Designing a nanobody against HlyU

The target is the transcriptional activator HlyU from Gammaproteobacteria: MLGKWFKSLLGGSSSDDGSASGQGGPADTAATIEYQGFSIEAAPIPEGGQFRTAGFISGDNDGESKRIQFIRADTTGDRDSAIEHSLAKGKQIVDEQGKALLKRDYL

The starting nanobody, numbered sequentially along its chain, is: DVQLQESGGGLVQAGGSLRLSCAASGSLSSMEEVGWWRQAPGKEREFVARIDKGGSTSLADSVKGRFTISIDSAENTLALQMNRLKPEDTAVYYCFAIDKFIYWGQGTQVTVSS

Nothing here comes from experiment: all structures and binding effects are computational predictions.

1. The binder is altered by two CDR3 mutations, F to Y at position 101 and Y to R at position 103. Its predicted grip loosens sharply. In the starting design, F101 packs against target Q97, R104 and L107, while Y103 only grazes target R104. The variant has no reliable pose, so neither mutation can be singled out.

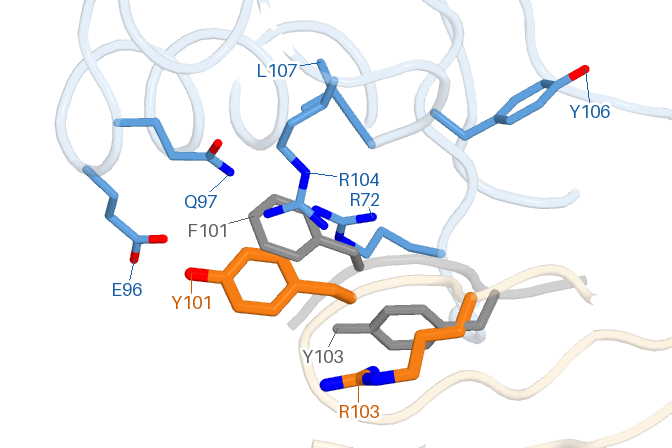
F to Y at position 101 and Y to R at position 103 near target Q97, R104 and L107, with old side chains gray, new ones orange and target residues blue. In every panel, a dashed line is a polar contact in that particular model; some don't hold up in repeat predictions, and the text doesn't count them.

2. A flag goes on R to Y at position 50, paired with I to W at position 102: a possible large loss of predicted affinity. R50 in CDR2 forms a salt bridge with target E47, despite lying near the positive target R52. I102 in CDR3 packs against target I71 and makes a backbone hydrogen bond with target L107. With both replaced, the binder finds no convincing placement.

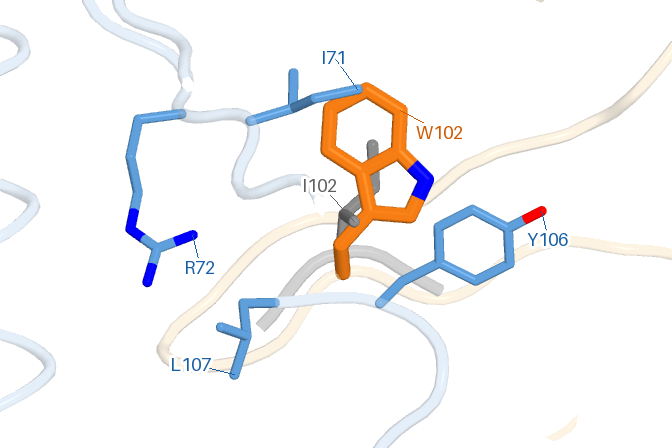
I to W at position 102, overlaid on the earlier pose, with target I71, Y106 and L107.

3. The short version for I to L at position 102: predicted binding is much worse. Leucine is the same size as isoleucine but branches farther from the backbone. No dependable pose emerges, and the old contacts with target I71 and L107 do not explain why so modest a swap costs so much.

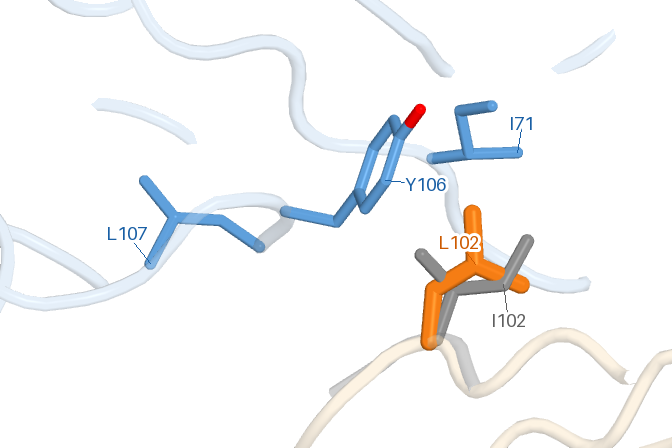
I to L at position 102, overlaid on the earlier pose, with target I71, Y106 and L107.

4. Changing I to Y at position 102 greatly weakens the binder's modelled hold. An aromatic ring replaces the compact side chain that rested on target I71. It may be hard to accommodate beside the backbone hydrogen bond to target L107, though the pose is too uncertain to tell.

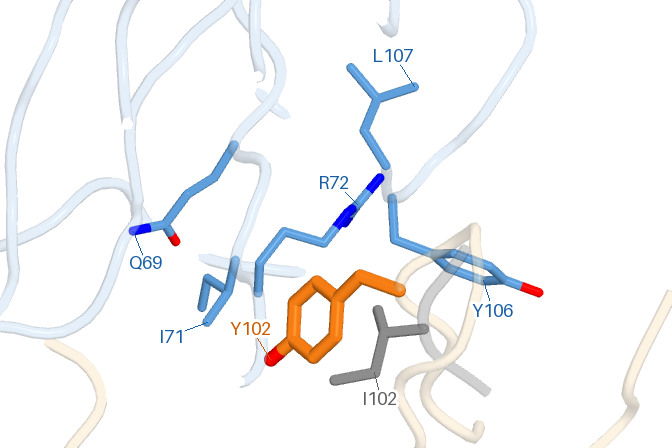
I to Y at position 102, with target Q69, I71, Y106 and L107.

5. For E to G at position 33, the warning is a possible steep drop in computed affinity. This CDR1 glutamate forms a salt bridge with target R52 and lies against target A73. Glycine offers neither charge nor a side chain to pack, which plausibly explains why the variant has no settled pose.

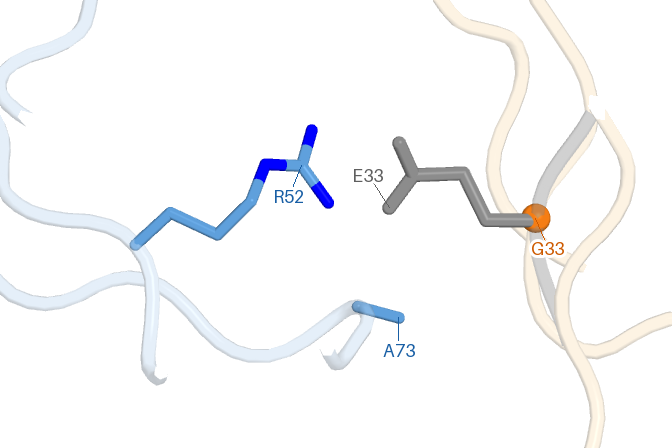
E to G at position 33, overlaid on the earlier pose, with target R52 and A73.

6. In brief, I to L at position 98 is predicted to bind far worse. I98 in CDR3 packs against target R72, whose side chain has a nonpolar stretch ahead of its charged tip. Leucine is just as greasy, yet gives no trustworthy pose, suggesting that shape matters here.

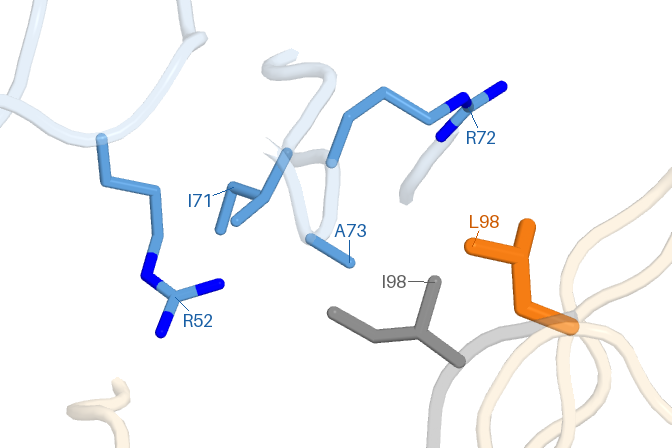
I to L at position 98, with target R52, I71, R72 and A73.

7. The next variant carries E to W at position 33, and its expected grip is much looser. Tryptophan has plenty of surface to offer target A73, but no negative charge for target R52. The binder cannot be placed with confidence, so bulk seems no substitute for the salt bridge.

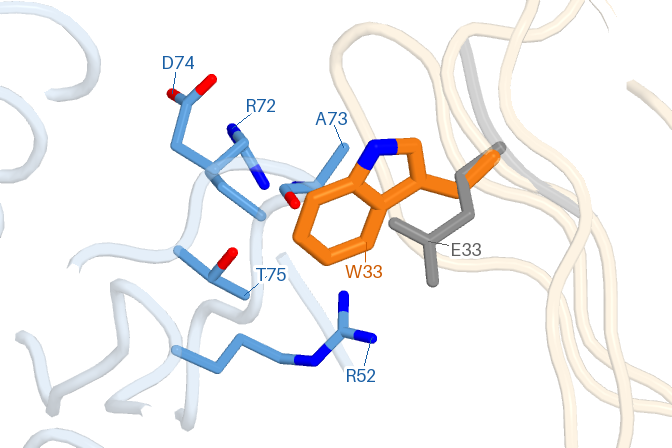
E to W at position 33, overlaid on the earlier pose, with target R52, A73 and T75.

8. The signal on I to Y at position 98 is a possible major loss of predicted affinity. A long, flat side chain replaces the isoleucine against target R72, and no credible pose results. As with leucine, a poor match in shape is a reasonable guess.

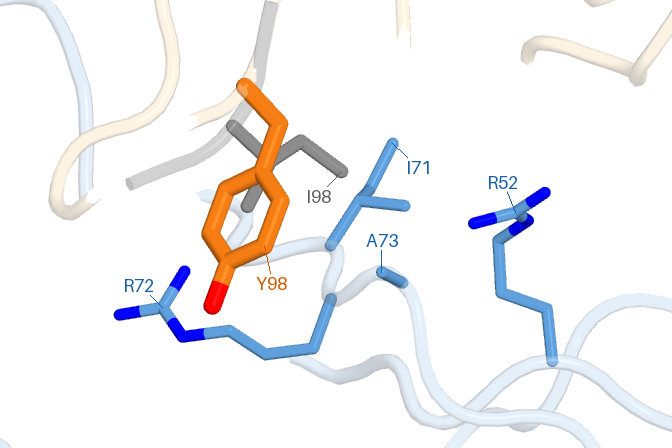
I to Y at position 98, with target R52, I71, R72 and A73.

9. The upshot of I to A at position 102 is better predicted binding. Alanine keeps the backbone hydrogen bond with target L107 but gives up the packing on target I71. Binder F96 now packs there instead, and binder R50 gains a hydrogen bond to the backbone of target A73. Trimming position 102 may give F96 room to settle. This variant becomes the current lead.

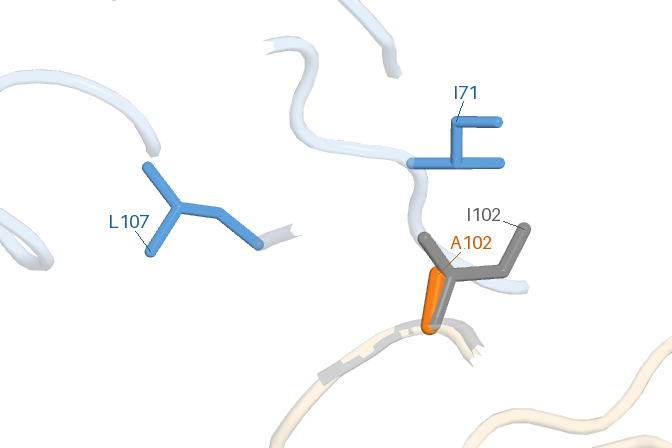
I to A at position 102, with the old binder overlaid on the new pose, beside target I71 and L107.

10. The current lead is altered by E to L at position 33, which loosens its predicted hold considerably. Leucine is roughly the size of glutamate but cannot form the salt bridge with target R52. The pose becomes unreliable, again pointing to the importance of charge.

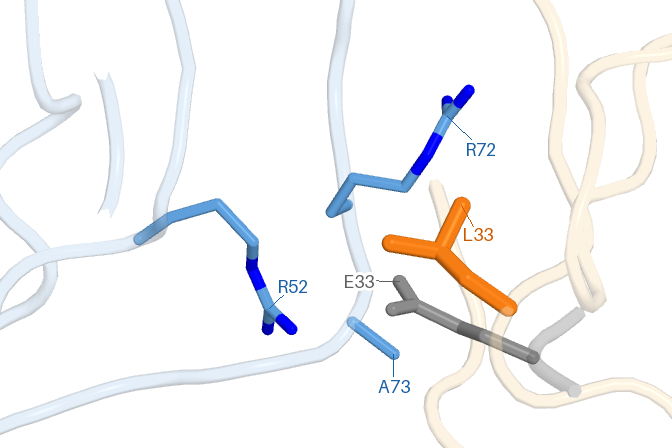
E to L at position 33, with target R52, R72 and A73.

11. R to Q at position 50 is flagged for a possible large fall in modelled affinity. Glutamine removes the like charge near target R52, but it cannot form the salt bridge with target E47 and has less reach toward the backbone of target A73. No firm pose is found. Arginine's attractions apparently outweigh its repulsion.

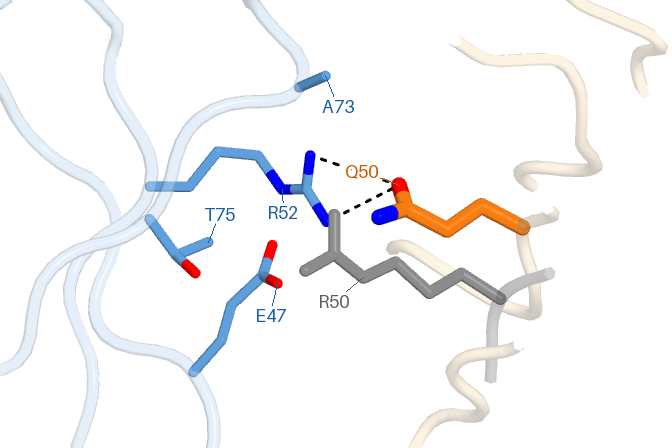
R to Q at position 50, with target E47, R52 and A73.

12. The short version for S to R at position 58: binding is predicted to improve. This CDR2 serine has no lasting contact with the target. Arginine, longer and positively charged, forms a salt bridge with target E47, the same partner that binder R50 uses. The new pairing probably helps, although the pose also shifts. The current lead now carries R58 and A102.

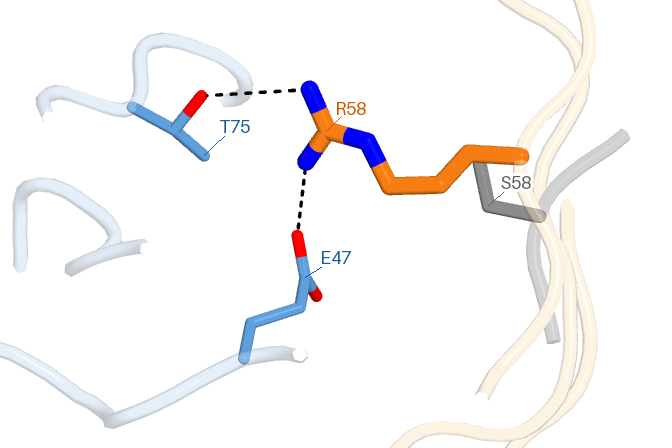
S to R at position 58, with target E47 and T75.

13. Swapping F to E at position 101 slackens the computed grip a great deal. Glutamate could in principle pair with target R104, but it sacrifices the ring that packs against target Q97, R104 and L107. No clear pose remains, suggesting that this site wants nonpolar surface more than an opposite charge.

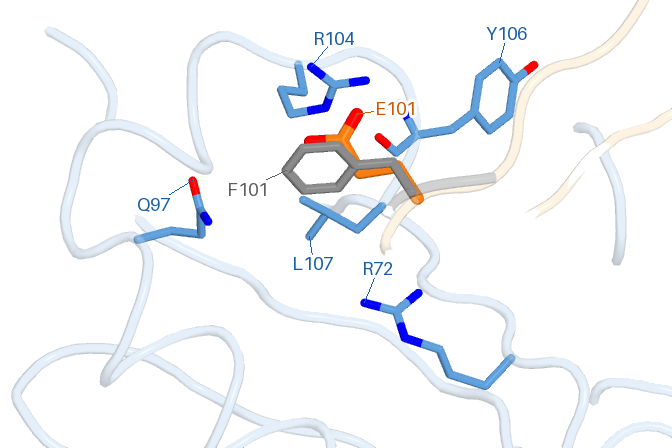
F to E at position 101, overlaid on the earlier pose, with target Q97, R104 and L107.

14. The flag on E to N at position 33 marks a possible severe loss of predicted affinity. Asparagine trades the salt bridge for hydrogen bonds to target R52 and the backbone of target A73. The pose shifts, bringing binder E32, W37 and R50 into new contact with target A73, E47 and T75, respectively. However, salt bridges break between binder D1 and target R104 and between binder R58 and target E47, and R50 loses its hydrogen bond to target A73. The new contacts seem a poor exchange.

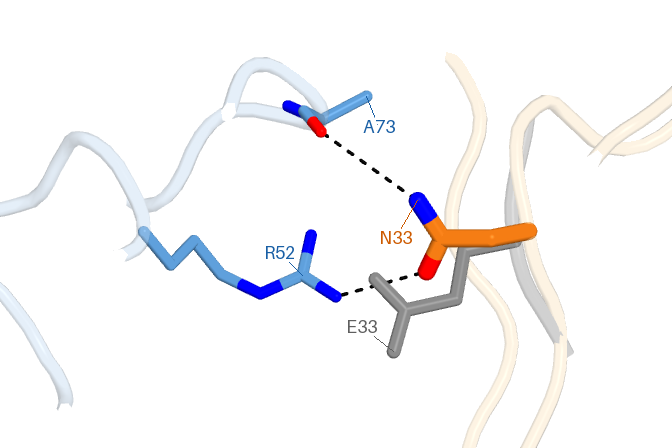
E to N at position 33, with the old binder overlaid on the new pose, beside target R52 and A73.

15. Put simply, I to N at position 98 is expected to bind worse. In the current lead, I98 packs against target I71, R72 and A73. The polar asparagine only brushes these residues and target R52, and the pose moves. The lost nonpolar packing is a likely cause.

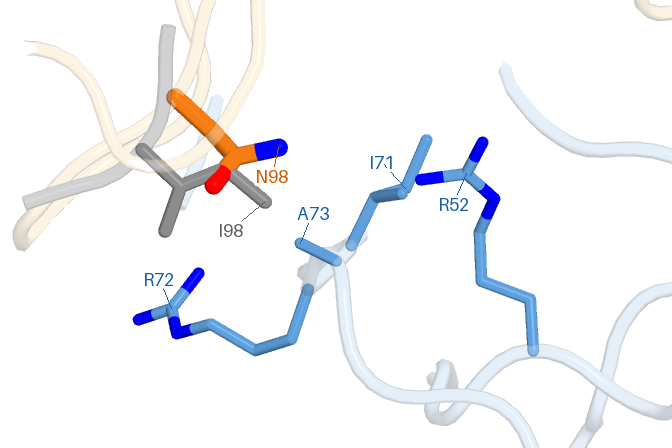
I to N at position 98, with target R52, I71, R72 and A73.

16. The binder is altered by two CDR3 mutations, F to M at position 96 and A to L at position 102. Its predicted grip tightens. F96 packed against target I71, whereas M96 makes no consistent target contact. L102 takes over at target I71, adds packing on target Y106 and keeps the backbone hydrogen bond with target L107. Binder I98 loses its packing on target A73. Leucine fared badly at position 102 in variant 3, so the flexible methionine may be making room for it. But R58 was also absent then, and neither new mutation is tested alone in this background. Both join the current lead.

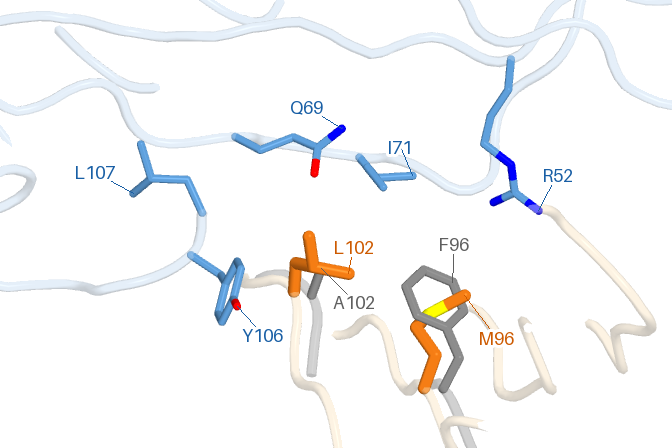
F to M at position 96 and A to L at position 102, with target I71, Y106 and L107.

17. A flag goes on F to Y at position 101, this time by itself: a possible loss of modelled affinity. Tyrosine still packs against target R104, but the pose shifts and the packing on target Q97 and L107 disappears. The added hydroxyl seems to keep the ring from sitting as phenylalanine does.

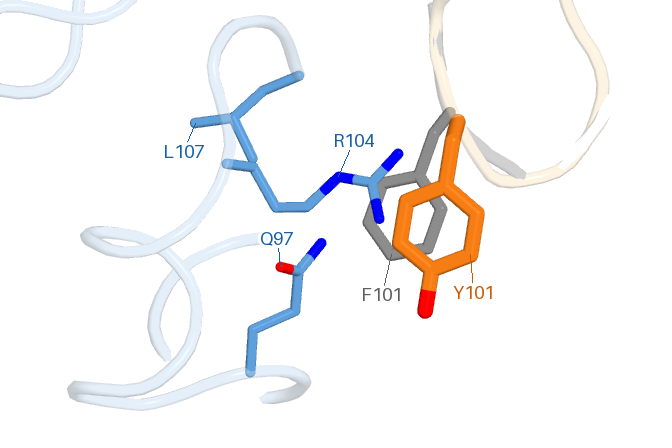
F to Y at position 101, with the old binder overlaid on the new pose, beside target Q97, R104 and L107.

18. In short, R to N at position 50 means worse predicted binding. Arginine pairs with target E47, packs against target A73 and hydrogen bonds to its backbone. The shorter, neutral asparagine does none of this and merely skims target R52. Binder R58 now lies near target R52, so a like-charge pairing persists as well.

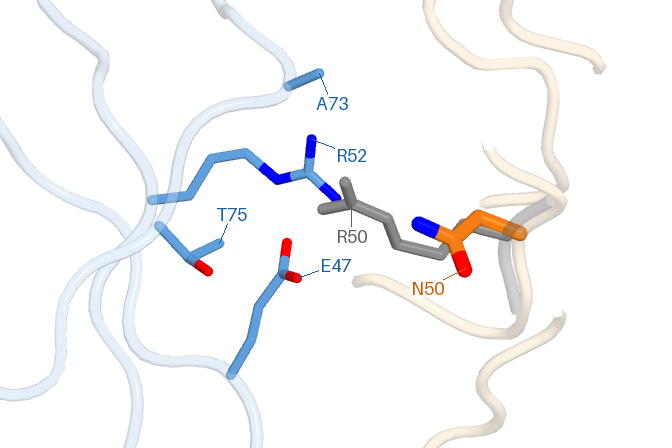
R to N at position 50, with target E47, R52 and A73.

19. Changing R to Y at position 50, now on its own, greatly loosens the predicted grip. The ring packs against target R52, and binder E33 gains packing on target A73. Gone are the arginine's salt bridge with target E47 and its contacts with target A73. Packing apparently cannot replace them.

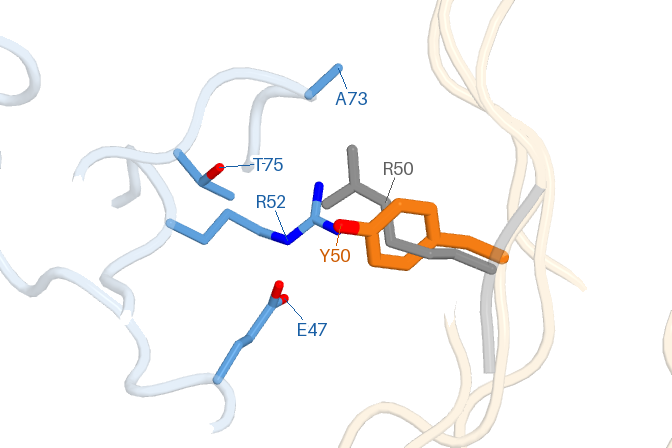
R to Y at position 50, with target E47, R52 and A73.

The best design overall is variant 16, predicted to bind far better than the start and with a confidently modelled interface. Its net mutations are S to R at position 58, F to M at position 96 and I to L at position 102.

Its sequence is: DVQLQESGGGLVQAGGSLRLSCAASGSLSSMEEVGWWRQAPGKEREFVARIDKGGSTRLADSVKGRFTISIDSAENTLALQMNRLKPEDTAVYYCMAIDKFLYWGQGTQVTVSS

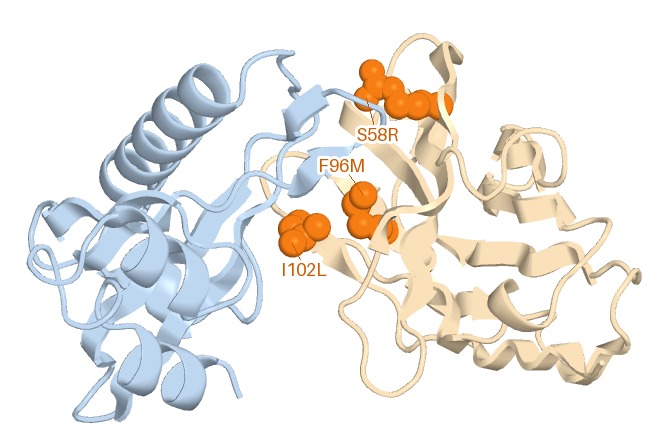
The final complex, with the target pale blue, the binder pale orange and side chains that differ from the start as orange spheres.

Against HlyU, the predictions favor matched charges in CDR1 and CDR2. The binder does best with glutamate at position 33 facing target R52, and arginines at positions 50 and 58 facing target E47. Every neutral replacement tried at 33 or 50 lowers predicted binding, even those that make new contacts.

In CDR3, the predictions favor closely fitted nonpolar side chains: isoleucine at 98 against target I71 and R72, and phenylalanine at 101 against target Q97, R104 and L107. Positions 96 and 102 seem best chosen together, with one of them covering target I71. F96 with A102 does well, and M96 with L102 does better. Backbone hydrogen bonds from binder K100 to target R72 and from position 102 to target L107 also hold the loop.

The framework contributes too, although it was never varied. Binder D1 pairs with target R104, W37 packs against target I45 and R52, F47 against target E47, and W104 against target Y106. Binder E44 remains near the like charge of target D28, at an untested cost.

The predictions argue against removing the charges at 33 and 50, adding polarity at 98 or 101, and placing an aromatic ring at 98 or, alongside F96, at 102. Even a swap of isoleucine for leucine should not be assumed harmless.